Interviewer: The target is a DUF7352 domain-containing protein from Pseudomonadota: MRIWKFPLVVTDRQSVLMPAGANLLDVQMQGDECCLWALCDEKAPLSTRHLAMYGTGNPMPDNPGKYVATFQMRGGSLVFHAFESPDLTYTGH

The starting antibody Fv, numbered sequentially along each chain, is: VH: EVQLVESGGGLVQPGGSLRLSCAASEFNFGKSLPSWVRQAPGKGLEWVSVIWGAIYTYYADSVKGRFTISRDSSKNTLYLQMNSLRAEDTAVYYCARLDIETQKTYWGQGTLVTVSS VL: DIQMTQPPSPLFASVGDRVTITCRASQSVGHNLAWYQQKPGKAPKLLIYKALLLDSGVPSRFSGSGSETEFTLTISSLQPDDFATYYCQQAAEIRQTFGQGTKVEIK

Computed backbone of the complex, before any changes:
Amino acid sequence: MRIWKFPLVVTDRQSVLMPAGANLLDVQMQGDECCLWALCDEKAPLSTRHLAMYGTGNPMPDNPGKYVATFQMRGGSLVFHAFESPDLTYTGH
Amino acid sequence: EVQLVESGGGLVQPGGSLRLSCAASEFNFGKSLPSWVRQAPGKGLEWVSVIWGAIYTYYADSVKGRFTISRDSSKNTLYLQMNSLRAEDTAVYYCARLDIETQKTYWGQGTLVTVSS
Amino acid sequence: DIQMTQPPSPLFASVGDRVTITCRASQSVGHNLAWYQQKPGKAPKLLIYKALLLDSGVPSRFSGSGSETEFTLTISSLQPDDFATYYCQQAAEIRQTFGQGTKVEIK
Repeated sequence: MRIWKFPLVVTDRQSVLMPAGANLLDVQMQGDECCLWALCDEKAPLSTRHLAMYGTGNPMPDNPGKYVATFQMRGGSLVFHAFESPDLTYTGH
Repeated sequence: EVQLVESGGGLVQPGGSLRLSCAASEFNFGKSLPSWVRQAPGKGLEWVSVIWGAIYTYYADSVKGRFTISRDSSKNTLYLQMNSLRAEDTAVYYCARLDIETQKTYWGQGTLVTVSS
Repeated sequence: DIQMTQPPSPLFASVGDRVTITCRASQSVGHNLAWYQQKPGKAPKLLIYKALLLDSGVPSRFSGSGSETEFTLTISSLQPDDFATYYCQQAAEIRQTFGQGTKVEIK
């Protein structure tokens, strides 16, 4: 088991290839890079995980999935909340 | 520092076999997707095979059943066993390694495989 | 498999031009798309990953855009070193297929 860092884009929805069953720990800005940390079993097969990001005050879906983290950009003027989405193809607003 | 060096290419008759090797100073098999990518003369890049961990292997449909990807972590070496070779398998074969954590890809220089009578 | 399609080659351009290269996926790949540059006799070089992110050391005149099924690589002001072939590759799943490439040639 090891903690791995995965690059993210700041966007509504994305998917990340990682070891199956990984425990998502946090999302933070590291300089200008948005990063996801996860506790990974490097012996597990790879699978795809799905994330959604919501700005503070934006409408939320009824089932946003499991909360992962809140992170800030531009000195705190932009705040986003990352969730693990249940749906690969969600392209909502 | 990662350098990937392919070897084992050459001329072979149709129906023959070759084993390609890709040596690295460190492969980090637990954090990477070691893979083979080929490029036929004057053509584009074609993904061929990838290995995840020790036992999860994946192949392009065009090579499935004929090619076998494997690794030897004690030697930091990736292999591609190519059997029942066909003329359409003629290509430069690249060893590539995607680092899952950094999303960077490292490429070797390629090794030429020619399948011809 | 996910099929990746690039426009017909070659694309003719002059130094200083704004060059755009497109790539389409047969199904959604989210933002899991990479762009590579390849010069004759050389291995491909990573330019863009996650559709939008510039690899370290890549000149800022290169940029990526798009998501899901439609993607664009842009060179804001073409330089002599940029005459090469450009490939997209999806990274949404383990079977990471390539587009057929777009060659940028001198006009």

Every structure and effect on binding here comes from a computer prediction, not a measurement.

What does the first step, heavy p.Trp52Ile, do?

Designer: It is predicted to weaken binding greatly. This CDR-H2 tryptophan lies against target Trp4, Pro45 and Leu46 and hydrogen-bonds to the backbone of target Ala44. With isoleucine, the antibody cannot be placed reliably. The broad ring and its hydrogen-bond donor are probably hard to replace, and tryptophan stays.

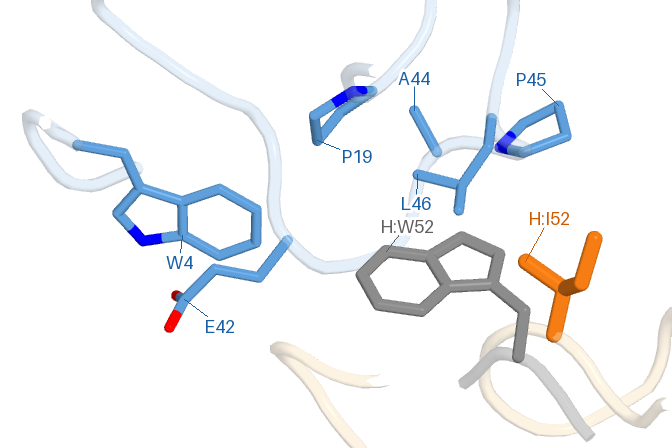
Heavy p.Trp52Ile near target Trp4, Ala44, Pro45 and Leu46, with the old side chain gray, the new one orange and target residues blue. Only one of the repeated predictions is pictured each time, with dashes for its possible hydrogen bonds; the text goes by what most predictions agree on, which may be fewer bonds.

Interviewer: What about light p.Ile94Pro?

Designer: That is expected to help. Isoleucine in CDR-L3 only grazes target Leu17 and Leu46, while proline settles against both. Its compact nonpolar ring may fit the leucines better and stiffen the loop. This becomes the best design so far.

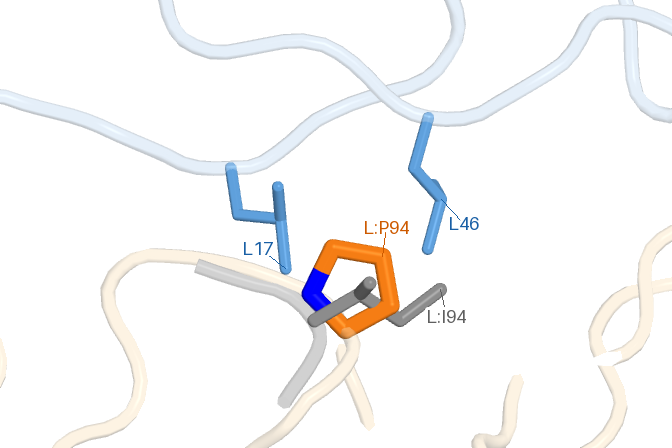
Light p.Ile94Pro beside target Leu17 and Leu46.

Interviewer: And heavy p.Tyr56Lys on top of that?

Designer: The calculation disfavors it. The CDR-H2 tyrosine covers target Ala44 and Pro45 and hydrogen-bonds to the backbone of target Lys43. Lysine finds no lasting contact, suggesting that this loop suits a ring better than a flexible, charged chain. Tyrosine remains.

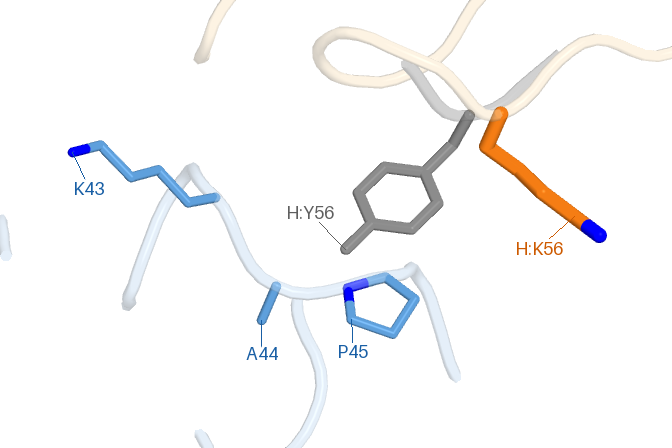
Heavy p.Tyr56Lys beside target Lys43, Ala44 and Pro45.

Interviewer: How does light p.Asn32Ser fare?

Designer: It scores below the best design so far and is dropped. Asparagine in CDR-L1 hydrogen-bonds to both the backbone and side chain of target Ser15. Serine keeps only the backbone bond, perhaps because it is too short to reach both.

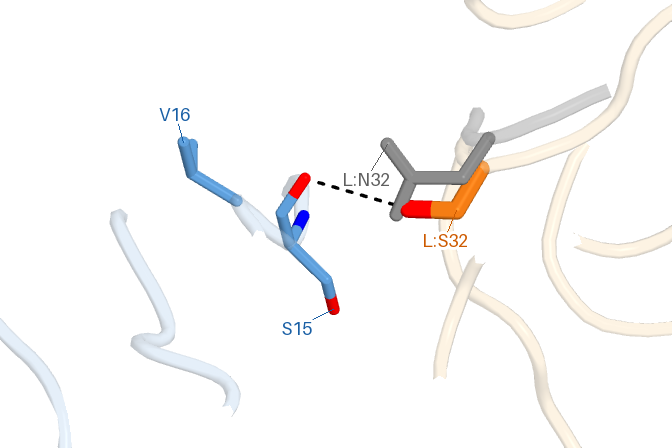
Light p.Asn32Ser near target Ser15 and Val16.

Interviewer: What happens with light p.Leu53His?

Designer: It is expected to hurt. Leucine in CDR-L2 rests on target Val9, a natural hydrophobic pairing, whereas the more polar histidine merely brushes target Leu8 and Val9. Light His31 also loses a hydrogen bond to the backbone of target Arg13. Leucine stays.

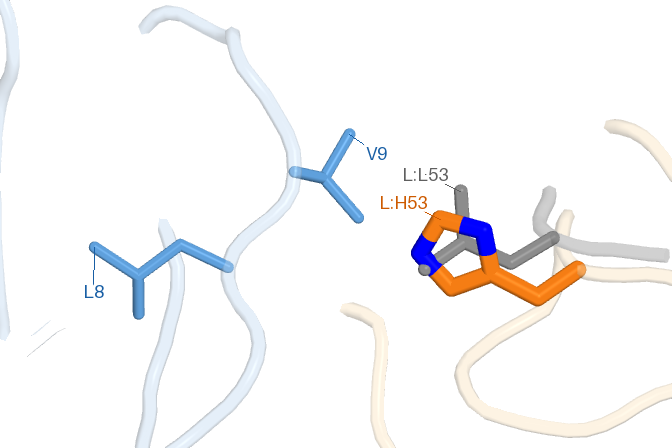
Light p.Leu53His near target Leu8 and Val9.

Interviewer: And light p.Gly30Thr?

Designer: It is predicted to strengthen binding and is carried forward. Glycine in CDR-L1 hardly reaches target Ser15. Threonine meets target Gln14 and hydrogen-bonds to the backbone and side chain of target Ser15, so a small hydroxyl-bearing residue seems to suit this polar strand. Light Glu68 also gains a salt bridge to target Arg13, while light His31 loses its bond to that residue's backbone.

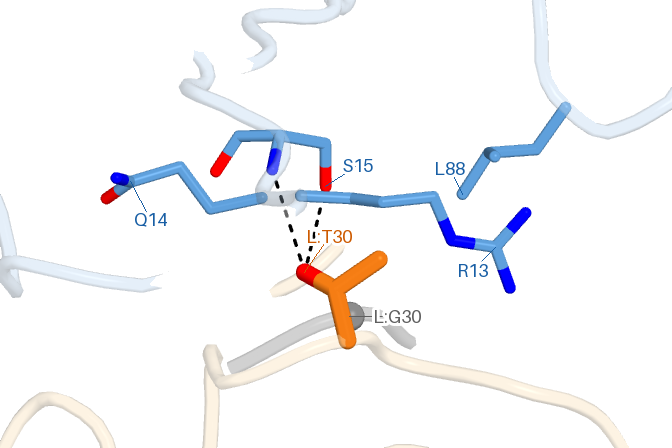
Light p.Gly30Thr alongside target Arg13, Gln14 and Ser15.

Interviewer: What about heavy p.Ile100Val + light p.His31Asn + light p.Ala92Tyr?

Designer: The combination is favored by the calculation and becomes the best design so far. Heavy residue 100, in CDR-H3, keeps target Trp4 but trades target Phe6 for Leu46. Light residue 31 moves from target Val9 and Thr11 to Gln14. Light Tyr92 retains alanine's backbone hydrogen bond to target Thr48 and adds packing against target Ser15, Thr48 and His50.

Meanwhile, heavy Trp52 leaves target Trp4, and light Asn32 loses its bond to the side chain of target Ser15. The tyrosine's larger surface may compensate, but no single mutation can be credited.

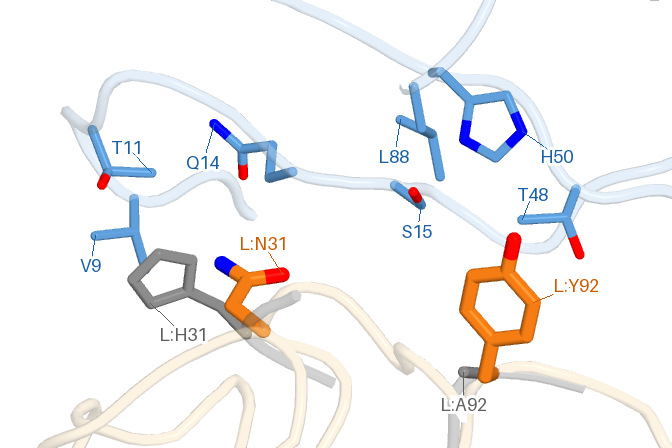
Light p.Ala92Tyr + light p.His31Asn among target Val9, Thr11, Gln14, Ser15, Thr48 and His50.

Interviewer: How does heavy p.Lys31Asn + light p.Thr30Gly + light p.Asn31Asp do?

Designer: It scores far below the best design so far and is discarded. Beforehand, heavy Lys31 touches target Trp4, and the two light residues engage target Gln14 and Ser15 between them. Afterward, no dependable arrangement emerges. Removing threonine's hydroxyl plausibly contributes, though the three effects cannot be separated.

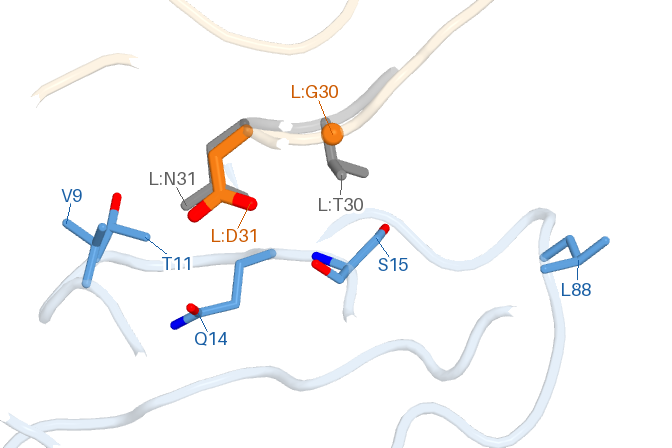
Light p.Asn31Asp + light p.Thr30Gly near target Val9, Thr11, Gln14 and Ser15.

Interviewer: And light p.Leu53Ala?

Designer: It is predicted to be harmful. Alanine seems too short to reach target Val9, and light Leu52 loses that contact too. Heavy Glu101 lets go of target Lys5, although heavy Trp52 and Tyr56 gain contacts. Being nonpolar apparently is not enough here, and leucine is retained.

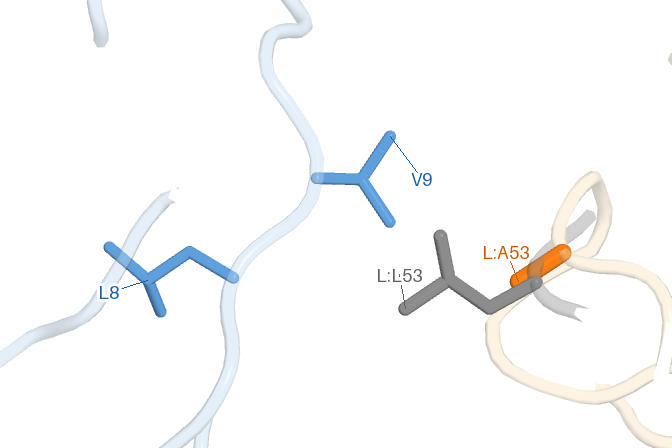
Light p.Leu53Ala near target Leu8 and Val9.

Interviewer: What comes of heavy p.Glu101Asp + light p.Tyr49Arg + light p.Tyr92Arg?

Designer: This step is expected to hurt badly and is not kept. The antibody sits differently on the target. Heavy residue 101 leaves target Trp4 and Lys5 and only skims target Thr48, while light residue 49 loses target Pro7. Light residue 92 moves from target Ser15, Thr48 and His50 to Pro45 and the Lys43 backbone. Replacing two rings with charged chains may undermine the original fit, but the blame cannot be assigned.

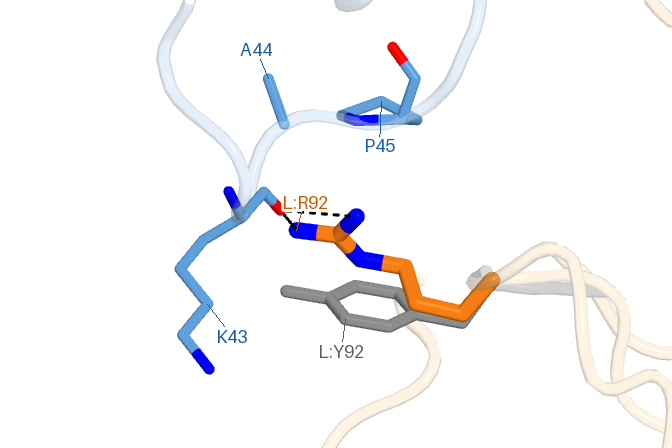
Light p.Tyr92Arg near target Lys43, Ala44 and Pro45, with the old binder laid onto the new pose.

Interviewer: What about light p.Asn32His?

Designer: The calculation strongly disfavors it. Histidine leans on target Leu17 instead of bonding to the backbone of target Ser15. Light Tyr92 gains a hydrogen bond to target His50, but heavy Glu101, light Leu52 and light Pro94 all lose packing. The ring may be too bulky for this spot, and asparagine stays.

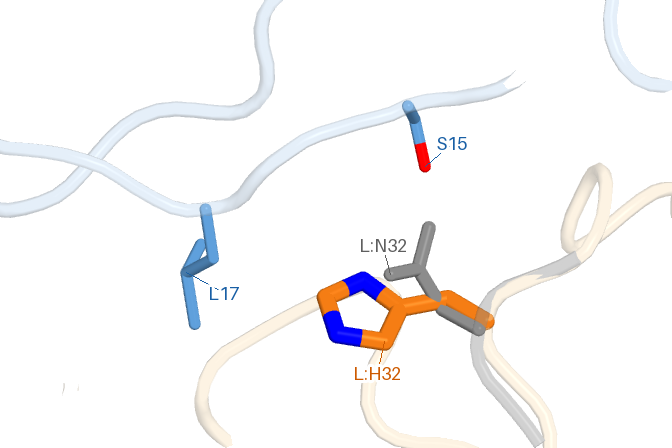
Light p.Asn32His beside target Ser15 and Leu17.

Interviewer: And heavy p.Glu101His?

Designer: It is predicted to be harmless, with no clear gain, so glutamate remains. Both residues touch target Trp4. Histidine exchanges the packing and backbone hydrogen bond at target Lys5 for contact with target Phe6, and light Lys50 gains a bond to target Gln14. A negative charge seems unnecessary at this CDR-H3 position.

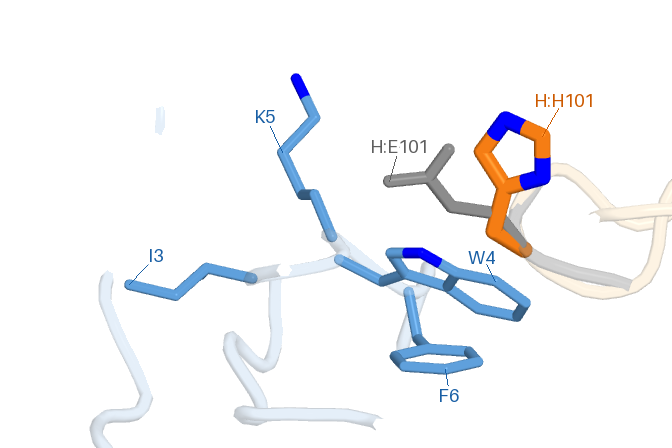
Heavy p.Glu101His alongside target Trp4, Lys5 and Phe6.

Interviewer: How about heavy p.Lys31Asn + light p.Thr30Val + light p.Leu53Arg?

Designer: Together they are predicted to weaken binding and are set aside. Heavy Asn31 still meets target Trp4. Light Arg53 keeps target Val9, bonds to the target Leu8 backbone and forms a salt bridge with target Glu33. Light Val30 lies along target Arg13, Gln14 and Ser15 without threonine's hydrogen bonds. That loss may matter, but light Asn31 and Asn32 gain bonds to the same serine, so the contacts do not readily explain the result.

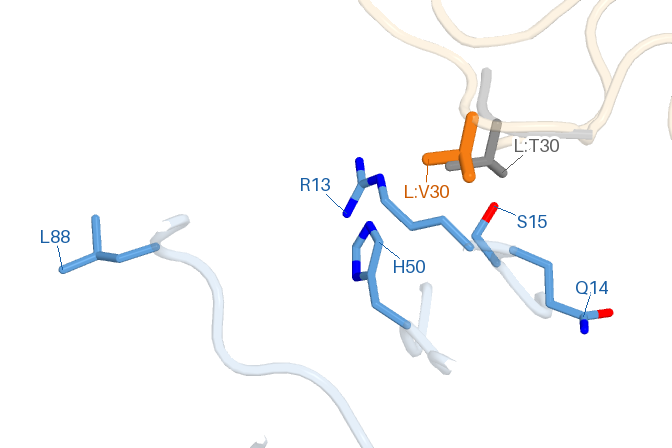
Light p.Thr30Val alongside target Arg13, Gln14 and Ser15.

Interviewer: What does heavy p.Tyr56Gln + heavy p.Gln103Glu + light p.Leu53Phe do?

Designer: It is predicted to be very harmful and is dropped. The original residues rest on target Pro45, Pro7 and Val9, respectively, while the variant has no trustworthy placement. Losing a ring beside one proline and adding charge beside the other could both contribute, but neither is isolated.

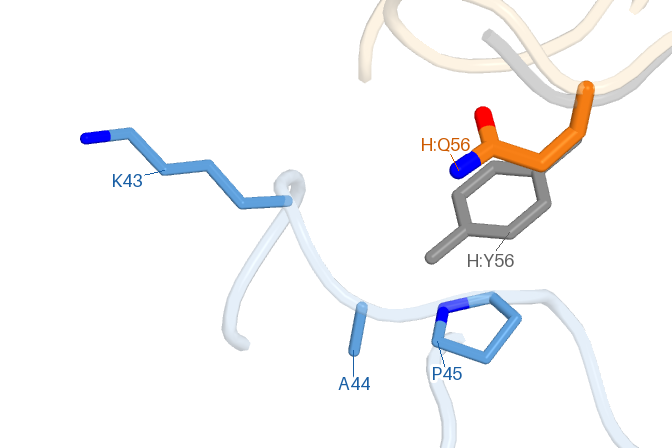
Heavy p.Tyr56Gln near target Lys43, Ala44 and Pro45, with the variant laid onto the earlier design's pose.

Interviewer: And light p.Leu52Asp?

Designer: It scores below the best design so far. This CDR-L2 leucine also sits against target Val9, which aspartate scarcely reaches. A short, charged side chain is probably a poor partner for valine, and leucine is kept.

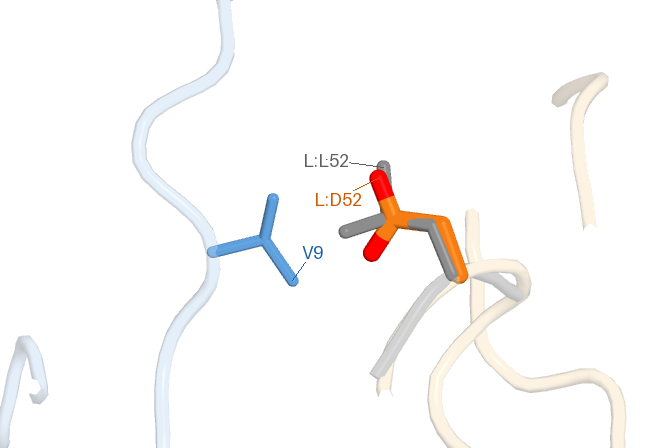
Light p.Leu52Asp beside target Val9.

Interviewer: What about light p.Tyr92Phe?

Designer: It scores about level, so tyrosine stays. Phenylalanine preserves the packing against target Ser15, Thr48 and His50, along with the backbone hydrogen bond. The hydroxyl appears dispensable.

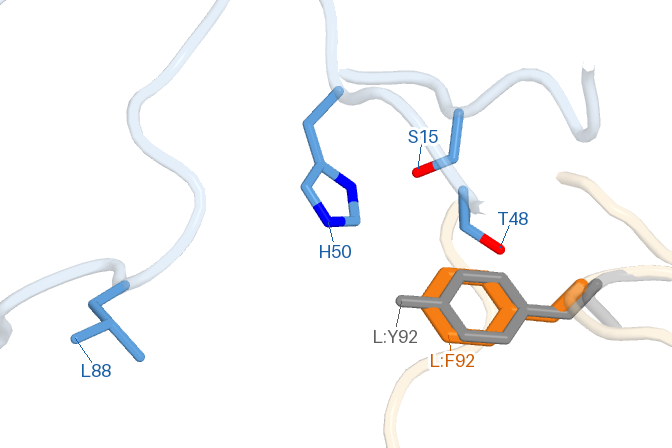
Light p.Tyr92Phe near target Ser15, Thr48 and His50.

Interviewer: Which design is best overall?

Designer: The one carrying heavy p.Ile100Val + light p.Gly30Thr + light p.His31Asn + light p.Ala92Tyr + light p.Ile94Pro. It scores far above the start, with a confidently predicted interface. Its sequence is: VH: EVQLVESGGGLVQPGGSLRLSCAASEFNFGKSLPSWVRQAPGKGLEWVSVIWGAIYTYYADSVKGRFTISRDSSKNTLYLQMNSLRAEDTAVYYCARLDVETQKTYWGQGTLVTVSS VL: DIQMTQPPSPLFASVGDRVTITCRASQSVTNNLAWYQQKPGKAPKLLIYKALLLDSGVPSRFSGSGSETEFTLTISSLQPDDFATYYCQQAYEPRQTFGQGTKVEIK

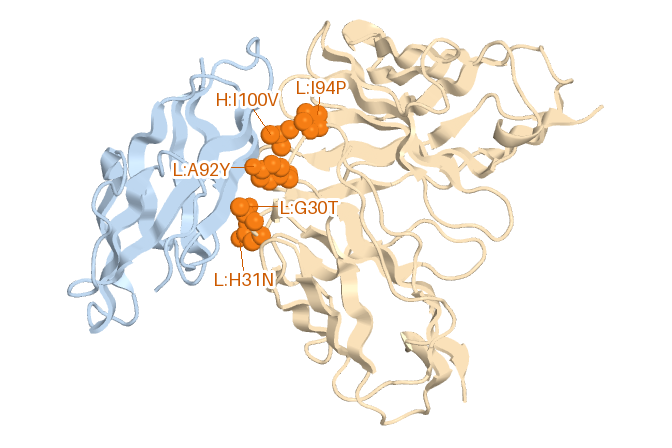
The whole final complex, with the target pale blue, the binder pale orange and side chains that differ from the start as orange spheres.

Interviewer: What does this target want from a binder?

Designer: On the heavy chain, the predictions favor aromatic Trp52 and Tyr56 against the target loop around Pro45. Heavy Val100 and either glutamate or histidine at heavy 101 cover target Trp4.

On the light chain, they favor compact hydrogen-bonding residues, Thr30 and Asn32, facing target Ser15. Light Leu52 and Leu53 supply hydrophobic partners for target Val9, as light Pro94 does for target Leu17 and Leu46. Tyrosine and phenylalanine serve about equally at light 92, beside target Thr48 and His50.

The predictions argue against removing the CDR-H2 rings, putting serine or a bulky histidine at light 32, and offering target Val9 short or polar side chains in place of the leucines.